The binder, an antibody Fv, covers a surface of helices and loops on a DUF4387 domain-containing protein, where a patch of leucine, phenylalanine and proline side chains is bordered by charged residues.

Target sequence: MRLEDLCAVCRSKNAGPFLITLDMIFKDPAAYGVVAAGRLITRELVADRYRIPPDDVVAIEYIDGLNAVKASYKRRVPAGSPGDPDCYGMNQEAPLLDISFPAELFNR

Starting Fv: VH: EVQLVESGGGLVQPGGSLRLSCATSGFTFSDYWMSWVRQAPGKGLVWIGEVSPTGGFINYTPSLKDQFTISRDNAKNTLYLQMNSLRAEDTAVYYCTRGKWLLPSAAFRNYKYWGQGTLVTVSS VL: DIQMTQSPSSLSASVGDRVTITCRASQDVSFFLNWYQQKPGKAPKLLIYYADYLQSGVPSRFSGSGSGTDFTFTISSLQPEDIATYYCQQSLRRPWTFGQGTKLEIK

Modelled complex:
Amino acid sequence: MRLEDLCAVCRSKNAGPFLITLDMIFKDPAAYGVVAAGRLITRELVADRYRIPPDDVVAIEYIDGLNAVKASYKRRVPAGSPGDPDCYGMNQEAPLLDISFPAELFNR
Amino acid sequence: EVQLVESGGGLVQPGGSLRLSCATSGFTFSDYWMSWVRQAPGKGLVWIGEVSPTGGFINYTPSLKDQFTISRDNAKNTLYLQMNSLRAEDTAVYYCTRGKWLLPSAAFRNYKYWGQGTLVTVSS
Amino acid sequence: DIQMTQSPSSLSASVGDRVTITCRASQDVSFFLNWYQQKPGKAPKLLIYYADYLQSGVPSRFSGSGSGTDFTFTISSLQPEDIATYYCQQSLRRPWTFGQGTKLEIK
Repeated sequence: MRLEDLCAVCRSKNAGPFLITLDMIFKDPAAYGVVAAGRLITRELVADRYRIPPDDVVAIEYIDGLNAVKASYKRRVPAGSPGDPDCYGMNQEAPLLDISFPAELFNR
Repeated sequence: EVQLVESGGGLVQPGGSLRLSCATSGFTFSDYWMSWVRQAPGKGLVWIGEVSPTGGFINYTPSLKDQFTISRDNAKNTLYLQMNSLRAEDTAVYYCTRGKWLLPSAAFRNYKYWGQGTLVTVSS
Repeated sequence: DIQMTQSPSSLSASVGDRVTITCRASQDVSFFLNWYQQKPGKAPKLLIYYADYLQSGVPSRFSGSGSGTDFTFTISSLQPEDIATYYCQQSLRRPWTFGQGTKLEIK
């Protein structure tokens, strides 16, 4: 099961000039429940997918009321600086969307 | 075919040091978390620790972290375990293993692929 | 650390018997529990993952069940080649701890 297929929304945005926030809002509360119980989205996973130091992943938040996971990490290039290909932090979700979890997790 | 081959075990005196190797083939080594697990004679399995694909993240069983150092050389497709200040209770077969999947999530620490192990004996 | 406790520590059964081994976690591990078989002189072999999914190539007489803290491993009809030690292992929280093992012998 690709993370993209589990999410109703998976997007990035700026959180100030030095942070990107990745929002993952799940289609199915049961699928969110599995992801949350297993803490399947981790600092190490985000750091690995984005090829950044683990300390640059500032937070991973599981928001049960919204069936959502929010990950925040430090930008490599400050928002709006020269060399910033996306000054609003949009379209940074692609490395996250490529994550696949075994389908057995969600077929319980 | 995935293969994991441990080597470097043997007899060592208490207080000594030993470095184990795990040579790998049949998969893209640099994409996977790798782990060490040990088993004392007649005893159960003890997870030692793991290292990320790039070597940037290393996790240990807390009671073992001051004694053992895990590293990897992706150019050689080889995992290492450095063991220091060895004691009799460190006598065990040491296995390297790779999980079912390449990512650092709880979902992927079901260990399908194991080496045959290398015996370390700590004795006078 | 999450402690994993297996029961019984050892048992003997006859060929054709139904064999049941239990595993209890000191904390909720959801369904992130795996079962391994280890024959003498060999590396462990993964049999069951996510509490109840059978690994490819594993005979259907093996099964698992449970969630949370209490898990069961079953051999529906014991075969001579099933002589081994069986281990549970939780994969929810580091360190990925194993049970102490259950040694299974044939009468």

Numbering is sequential along each chain and follows no antibody scheme. All structures here are modelled, and every effect on binding is predicted from them rather than measured. Each candidate is compared with its parent, the best design so far.

## Candidate 1

Heavy-chain W33Y/Y111F comes with light-chain L92M. In the parent, heavy-chain Trp33 (CDR-H1) rests on target Glu44, heavy-chain Tyr111 (CDR-H3) has no lasting target contact, and light-chain Leu92 (CDR-L3) meets target Gly38.

This variant may well bind more tightly than the parent, as modelled, and becomes the new parent. Heavy-chain Tyr33 only grazes target Glu44, heavy-chain Phe111 stays off the target, and light-chain Met92 lies against target Ala37. These contacts do not explain the gain, and no single replacement can be credited.

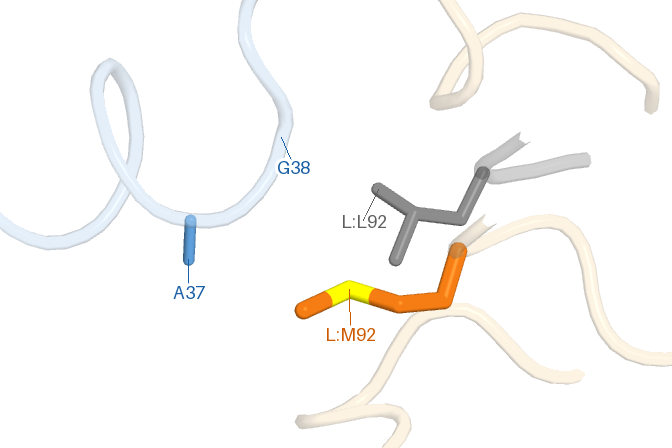
Light-chain L92M beside target Ala37 and Gly38, with the old side chain gray, the new one orange and target residues blue. Throughout, dashed lines are the polar contacts of just the one model drawn; only those that persist from model to model count as bonds in the text.

## Candidate 2

Heavy-chain F57I/L103W alters Phe57 (CDR-H2), which lies on target Glu44 and Pro54, and Leu103 (CDR-H3), which meets target Ile99 and Phe101.

Judged against the parent, the pair confers diminished predicted binding and is dropped. Heavy-chain Ile57 no longer reaches target Pro54, while heavy-chain Trp103 merely brushes target Ile99, Ser100 and Pro102. Poorer hydrophobic packing at either position could be responsible.

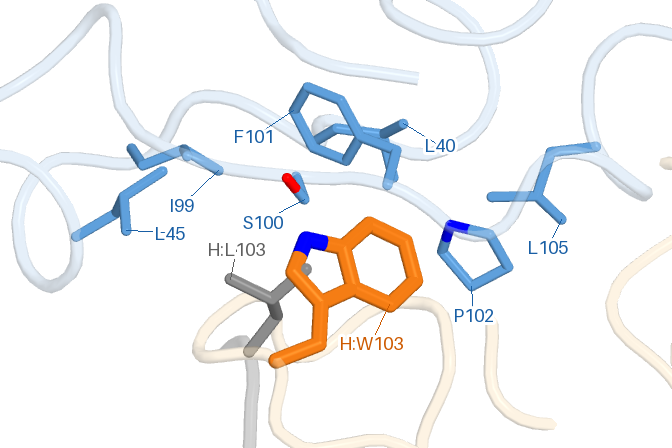
Heavy-chain L103W among target residues including Ile99, Ser100, Phe101 and Pro102.

## Candidate 3

Heavy-chain G99P/N110Q changes two CDR-H3 residues that have no persistent contact with the target.

With G99P/N110Q, the modelled association seems to improve, and both replacements carry forward. Neither new residue engages the target. Elsewhere, heavy-chain Tyr33 gains a hydrogen bond to target Glu44, light-chain Arg94 loses its salt bridge to that glutamate, and light-chain Phe32 meets target Leu105. Proline may restrict the loop to a useful shape, though its effect is not isolated.

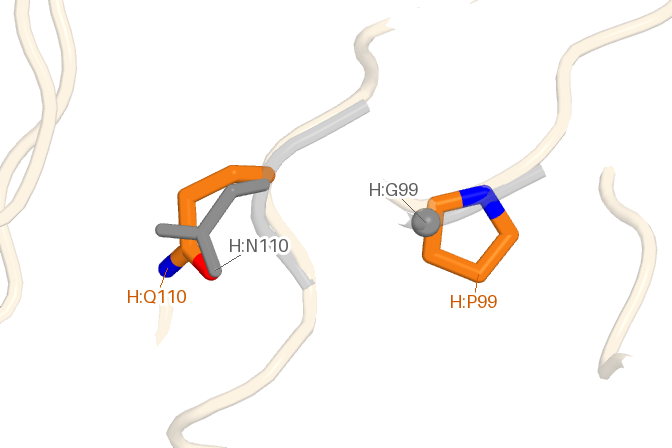
Heavy-chain G99P/N110Q, with no target residue near enough to draw.

## Candidate 4

Light-chain W96I exchanges a CDR-L3 tryptophan, without steady target contact, for a smaller branched side chain.

With W96I in place, the binder is predicted to outbind the parent by a wide margin and takes its place. Light-chain Ile96 also stays clear of the target. However, heavy-chain Ser105 now hydrogen bonds to the backbone of target Gly38 and Arg39, and heavy-chain Ala107 settles on that glycine, while heavy-chain Tyr33 loses its hold on target Glu44. Position 96 typically lies between the variable domains, so removing bulk may let CDR-H3 seat differently.

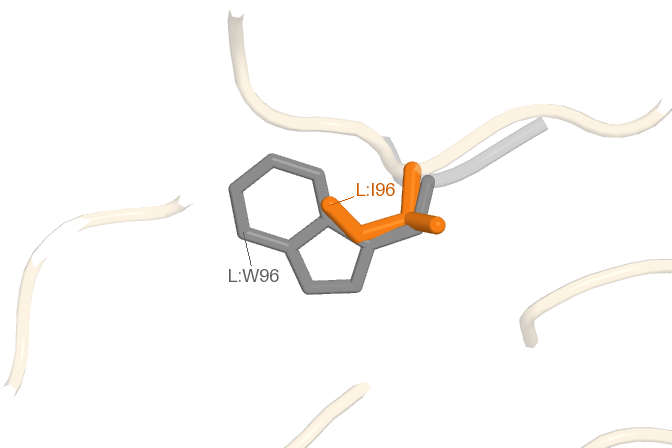
Light-chain W96I, with no target residue close enough to show.

## Candidate 5

Heavy-chain S105Y replaces the CDR-H3 serine that bonds to the backbone of target Gly38 and Arg39 and touches target Leu40.

For S105Y, predicted binding is lower, so the parent stands. The tyrosine lies against target Arg39 and Thr42 without the backbone bonds, and heavy-chain Ala107 leaves target Gly38. The ring is probably too large to sit so close to this target loop.

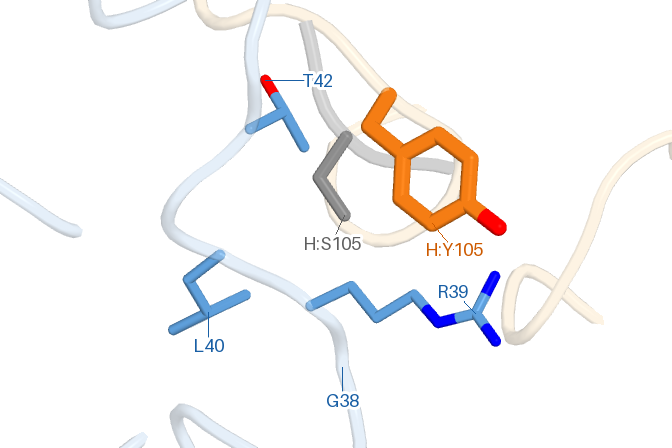
Heavy-chain S105Y beside target Gly38, Arg39, Leu40 and Thr42.

## Candidate 6

Heavy-chain F108D is paired with light-chain Y49N. Heavy-chain Phe108 (CDR-H3) nestles among target Leu40, Phe101, Pro102 and Leu105. Light-chain Tyr49, a framework residue, leans on target Glu104 and hydrogen bonds to it.

For this variant, computed affinity falls steeply, and it is discarded. Heavy-chain Asp108 makes no lasting contact, and light-chain Asn49 scarcely reaches target Glu104. New salt bridges to target Glu44 and Glu104 do not compensate. A carboxylate is a poor partner for a nonpolar patch, a likely cause, although the lost tyrosine may contribute.

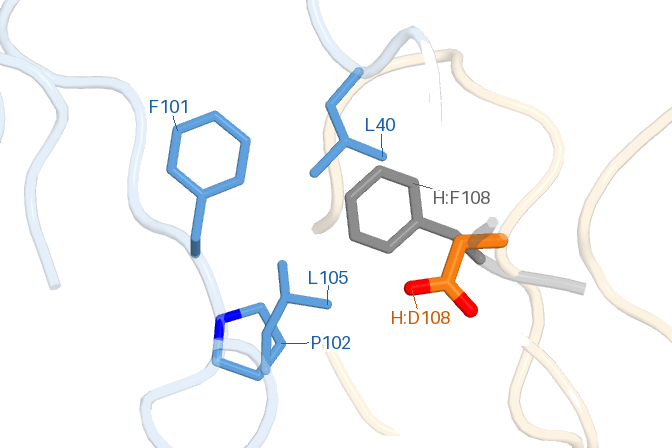
Heavy-chain F108D with target Leu40, Phe101, Pro102 and Leu105.

## Candidate 7

Heavy-chain Y33R/F57Y changes Tyr33, which grazes target Glu44, and Phe57, which covers target Glu44 and Pro54.

By prediction, this variant may well bind as tightly as the parent, which is retained. Heavy-chain Arg33 forms a salt bridge with target Glu44, and heavy-chain Tyr57 preserves the ring's contacts. The cost of stripping water from the charges may cancel the value of pairing them.

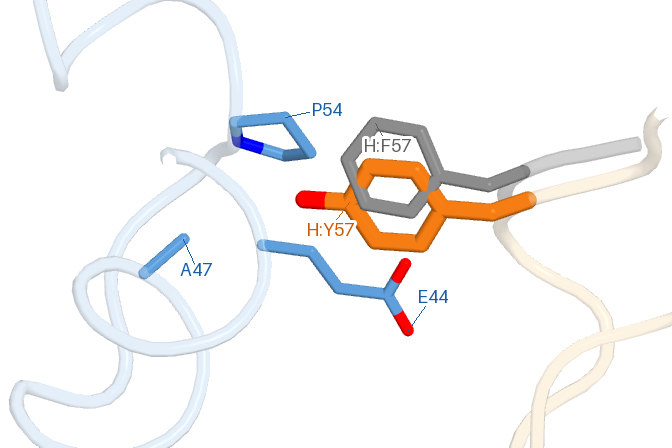
Heavy-chain F57Y near target Glu44, Ala47 and Pro54.

## Candidate 8

Light-chain Y50W enlarges a CDR-L2 residue that rests on target Glu104 and Leu105 and has a backbone hydrogen bond to target Arg108.

Judged against the parent, Y50W confers essentially no change in predicted binding and is not adopted. Tryptophan keeps those contacts and adds target Pro102, but light-chain Phe32 and Tyr49 lose some packing. Gains and losses plausibly offset each other.

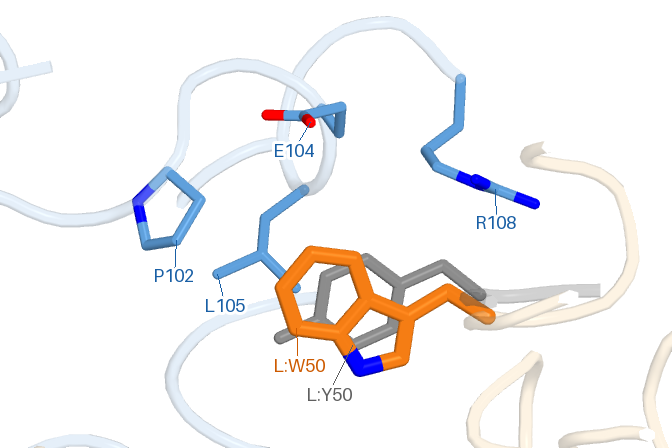
Light-chain Y50W with target Pro102, Glu104, Leu105 and Arg108.

## Candidate 9

Heavy-chain F57W puts a larger ring where phenylalanine meets target Glu44 and Pro54.

With F57W, the computed association seems to hold, and the parent stays. Tryptophan touches the same residues, suggesting that its extra surface finds little to cover.

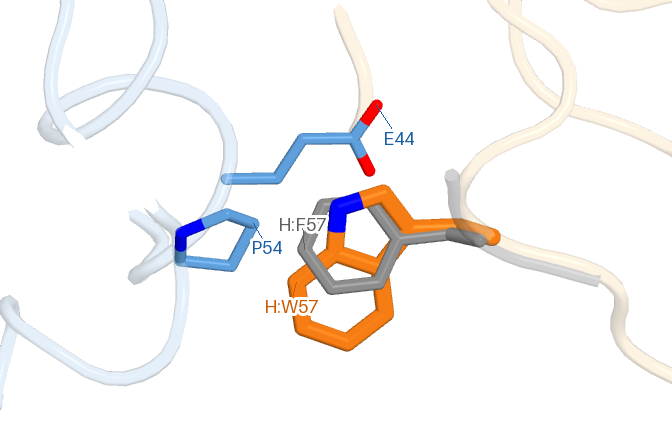
Heavy-chain F57W near target Glu44, Ala47 and Pro54.

## Candidate 10

Heavy-chain S105A removes the hydroxyl from the serine that touches target Leu40 and bonds to the backbone of target Gly38 and Arg39.

With S105A in place, the binder appears to match the parent in predicted binding, and serine is kept. Alanine still touches target Leu40 but loses the hydrogen bonds. Small size therefore seems more important here than those bonds.

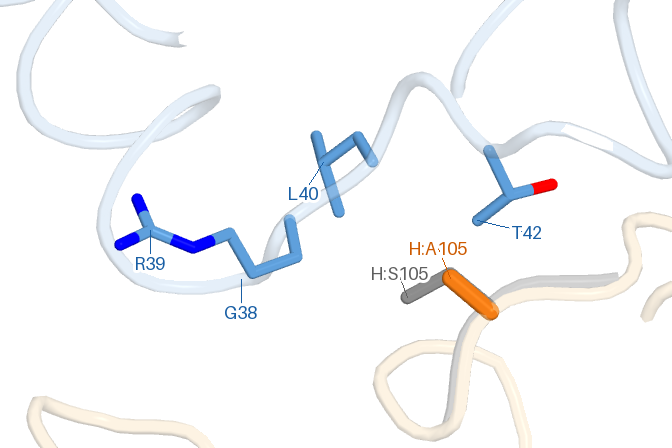
Heavy-chain S105A beside target Gly38, Arg39, Leu40 and Thr42.

## Candidate 11

Light-chain R93Y replaces a CDR-L3 arginine that hydrogen bonds to the backbone of target Ala37 and sits near the like charge of target Arg39.

For R93Y, predicted binding is steady, leaving the parent unchanged. Tyrosine has no lasting target contact. Relief from repulsion may balance the lost bond.

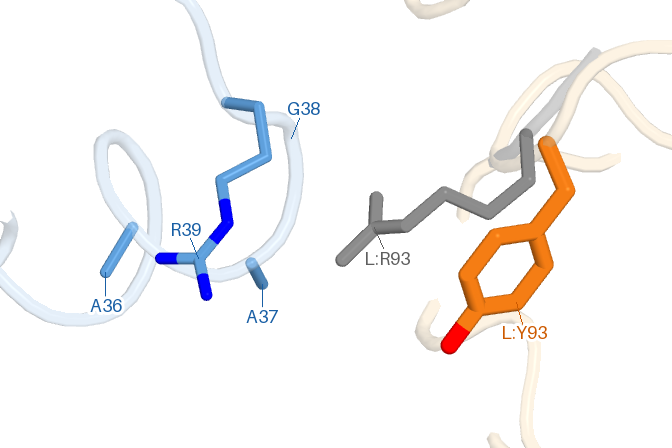
Light-chain R93Y with target Ala36, Ala37, Gly38 and Arg39.

## Candidate 12

Heavy-chain F108Y adds a hydroxyl to the ring lodged among target Leu40, Phe101, Pro102 and Leu105.

For the F108Y variant, expected affinity falls, so phenylalanine stays. Tyrosine retains target Leu40 and Pro102 but loses Phe101 and Leu105. The patch apparently accommodates even this small polar addition poorly.

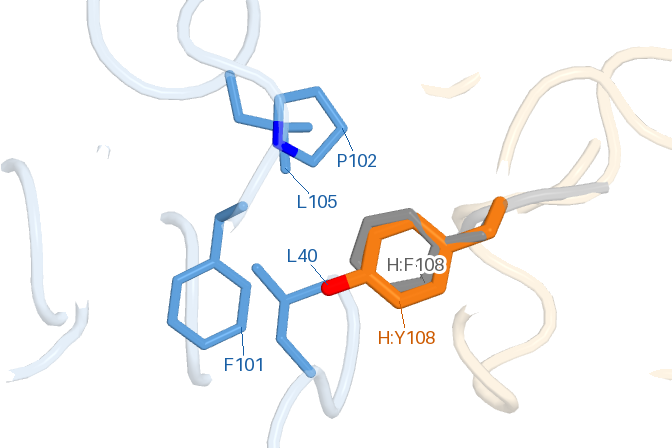
Heavy-chain F108Y with target Leu40, Phe101, Pro102 and Leu105.

## Candidate 13

In light-chain F31Y/Y53A, the outgoing Phe31 (CDR-L1) contacts target Val34, Leu105 and Arg108. Light-chain Tyr53 (CDR-L2) lies on target Glu104 and bonds to the backbone of target Asn107.

As modelled, this variant may well bind as tightly as the parent, and it is not carried forward. Light-chain Tyr31 keeps only target Arg108, and light-chain Ala53 only target Glu104. Either the lost contacts matter little, or new ones compensate, such as that between heavy-chain Tyr33 and target Glu44.

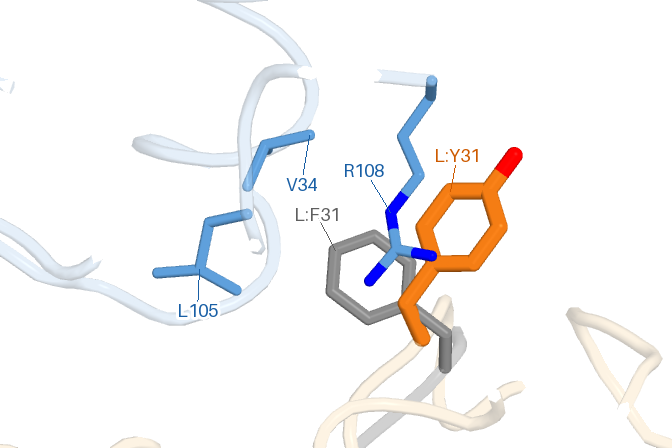
Light-chain F31Y near target Val34, Leu105 and Arg108.

## Candidate 14

Heavy-chain S105N puts an amide in place of the serine held against target Gly38, Arg39 and Leu40.

Judged against the parent, S105N confers diminished predicted binding and is set aside. Asparagine keeps the backbone bonds and also reaches target Thr42, but light-chain Phe32 loses target Ala37. Since alanine is tolerated while asparagine and tyrosine are not, crowding is the likeliest explanation.

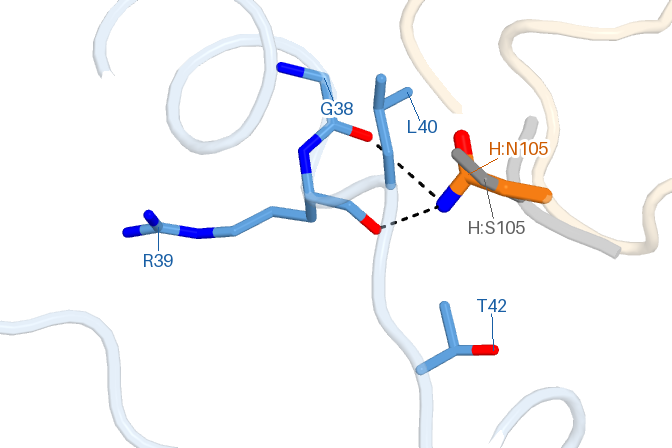
Heavy-chain S105N beside target Gly38, Arg39, Leu40 and Thr42.

## Candidate 15

Light-chain F31Q/Y53F replaces the phenylalanine on target Val34, Leu105 and Arg108, and the tyrosine contacting target Glu104 and Asn107.

With F31Q/Y53F, the modelled association seems to hold, and the parent remains. Light-chain Gln31 loses target Val34 but adds a hydrogen bond to target Arg108. Light-chain Phe53 trades the bond to target Asn107 for packing against that arginine. This part of the interface seems to accept either arrangement.

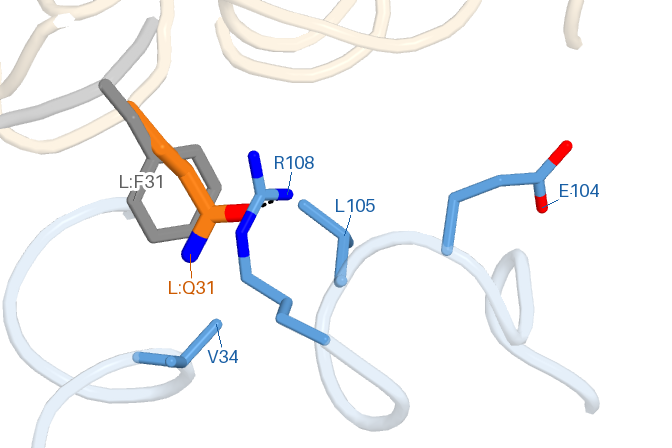
Light-chain F31Q near target Val34, Glu104, Leu105 and Arg108.

## The resulting design

Candidate 4 is the best overall, with far stronger predicted binding than the start and a confidently modelled interface. It carries heavy-chain W33Y/G99P/N110Q/Y111F and light-chain L92M/W96I.

Final Fv: VH: EVQLVESGGGLVQPGGSLRLSCATSGFTFSDYYMSWVRQAPGKGLVWIGEVSPTGGFINYTPSLKDQFTISRDNAKNTLYLQMNSLRAEDTAVYYCTRPKWLLPSAAFRQFKYWGQGTLVTVSS VL: DIQMTQSPSSLSASVGDRVTITCRASQDVSFFLNWYQQKPGKAPKLLIYYADYLQSGVPSRFSGSGSGTDFTFTISSLQPEDIATYYCQQSMRRPITFGQGTKLEIK

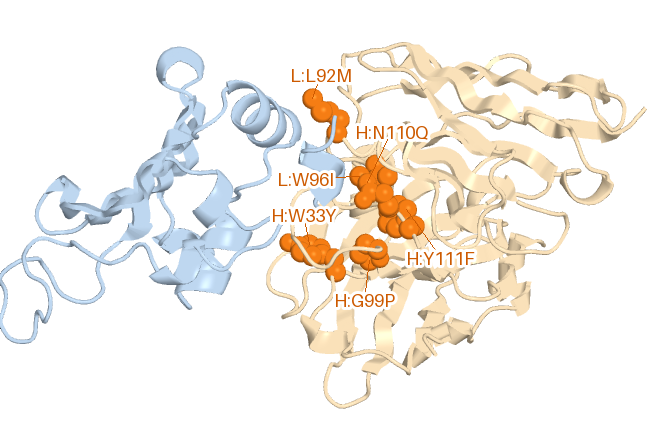
The whole final complex, with the target pale blue, the binder pale orange and side chains that differ from the start as orange spheres.

## What the predictions favor

The predictions favor a CDR-H3 that fits closely against the target's nonpolar patch. Heavy-chain position 108 is best served by phenylalanine, against target Leu40, Phe101, Pro102 and Leu105, with heavy-chain Leu103 and Pro104 packing alongside. Heavy-chain position 105 needs a small residue, serine or alanine, beside target Gly38 to Leu40.

The surrounding positions appear more permissive. Heavy-chain position 57 keeps its contact with target Glu44 and Pro54 with each aromatic ring tried. Light-chain Tyr49, Tyr50 and Asp52 engage target Glu104 or Arg108, and light-chain positions 31, 50, 53 and 93 accept the replacements tried without predicted gain. Residues behind the interface also deserve attention, since the largest predicted gain comes from isoleucine at light-chain position 96, which has no steady target contact.

The predictions argue against polarity at heavy-chain position 108, bulk at heavy-chain position 105, and relying on extra salt bridges or hydrogen bonds to make up for a poorer fit.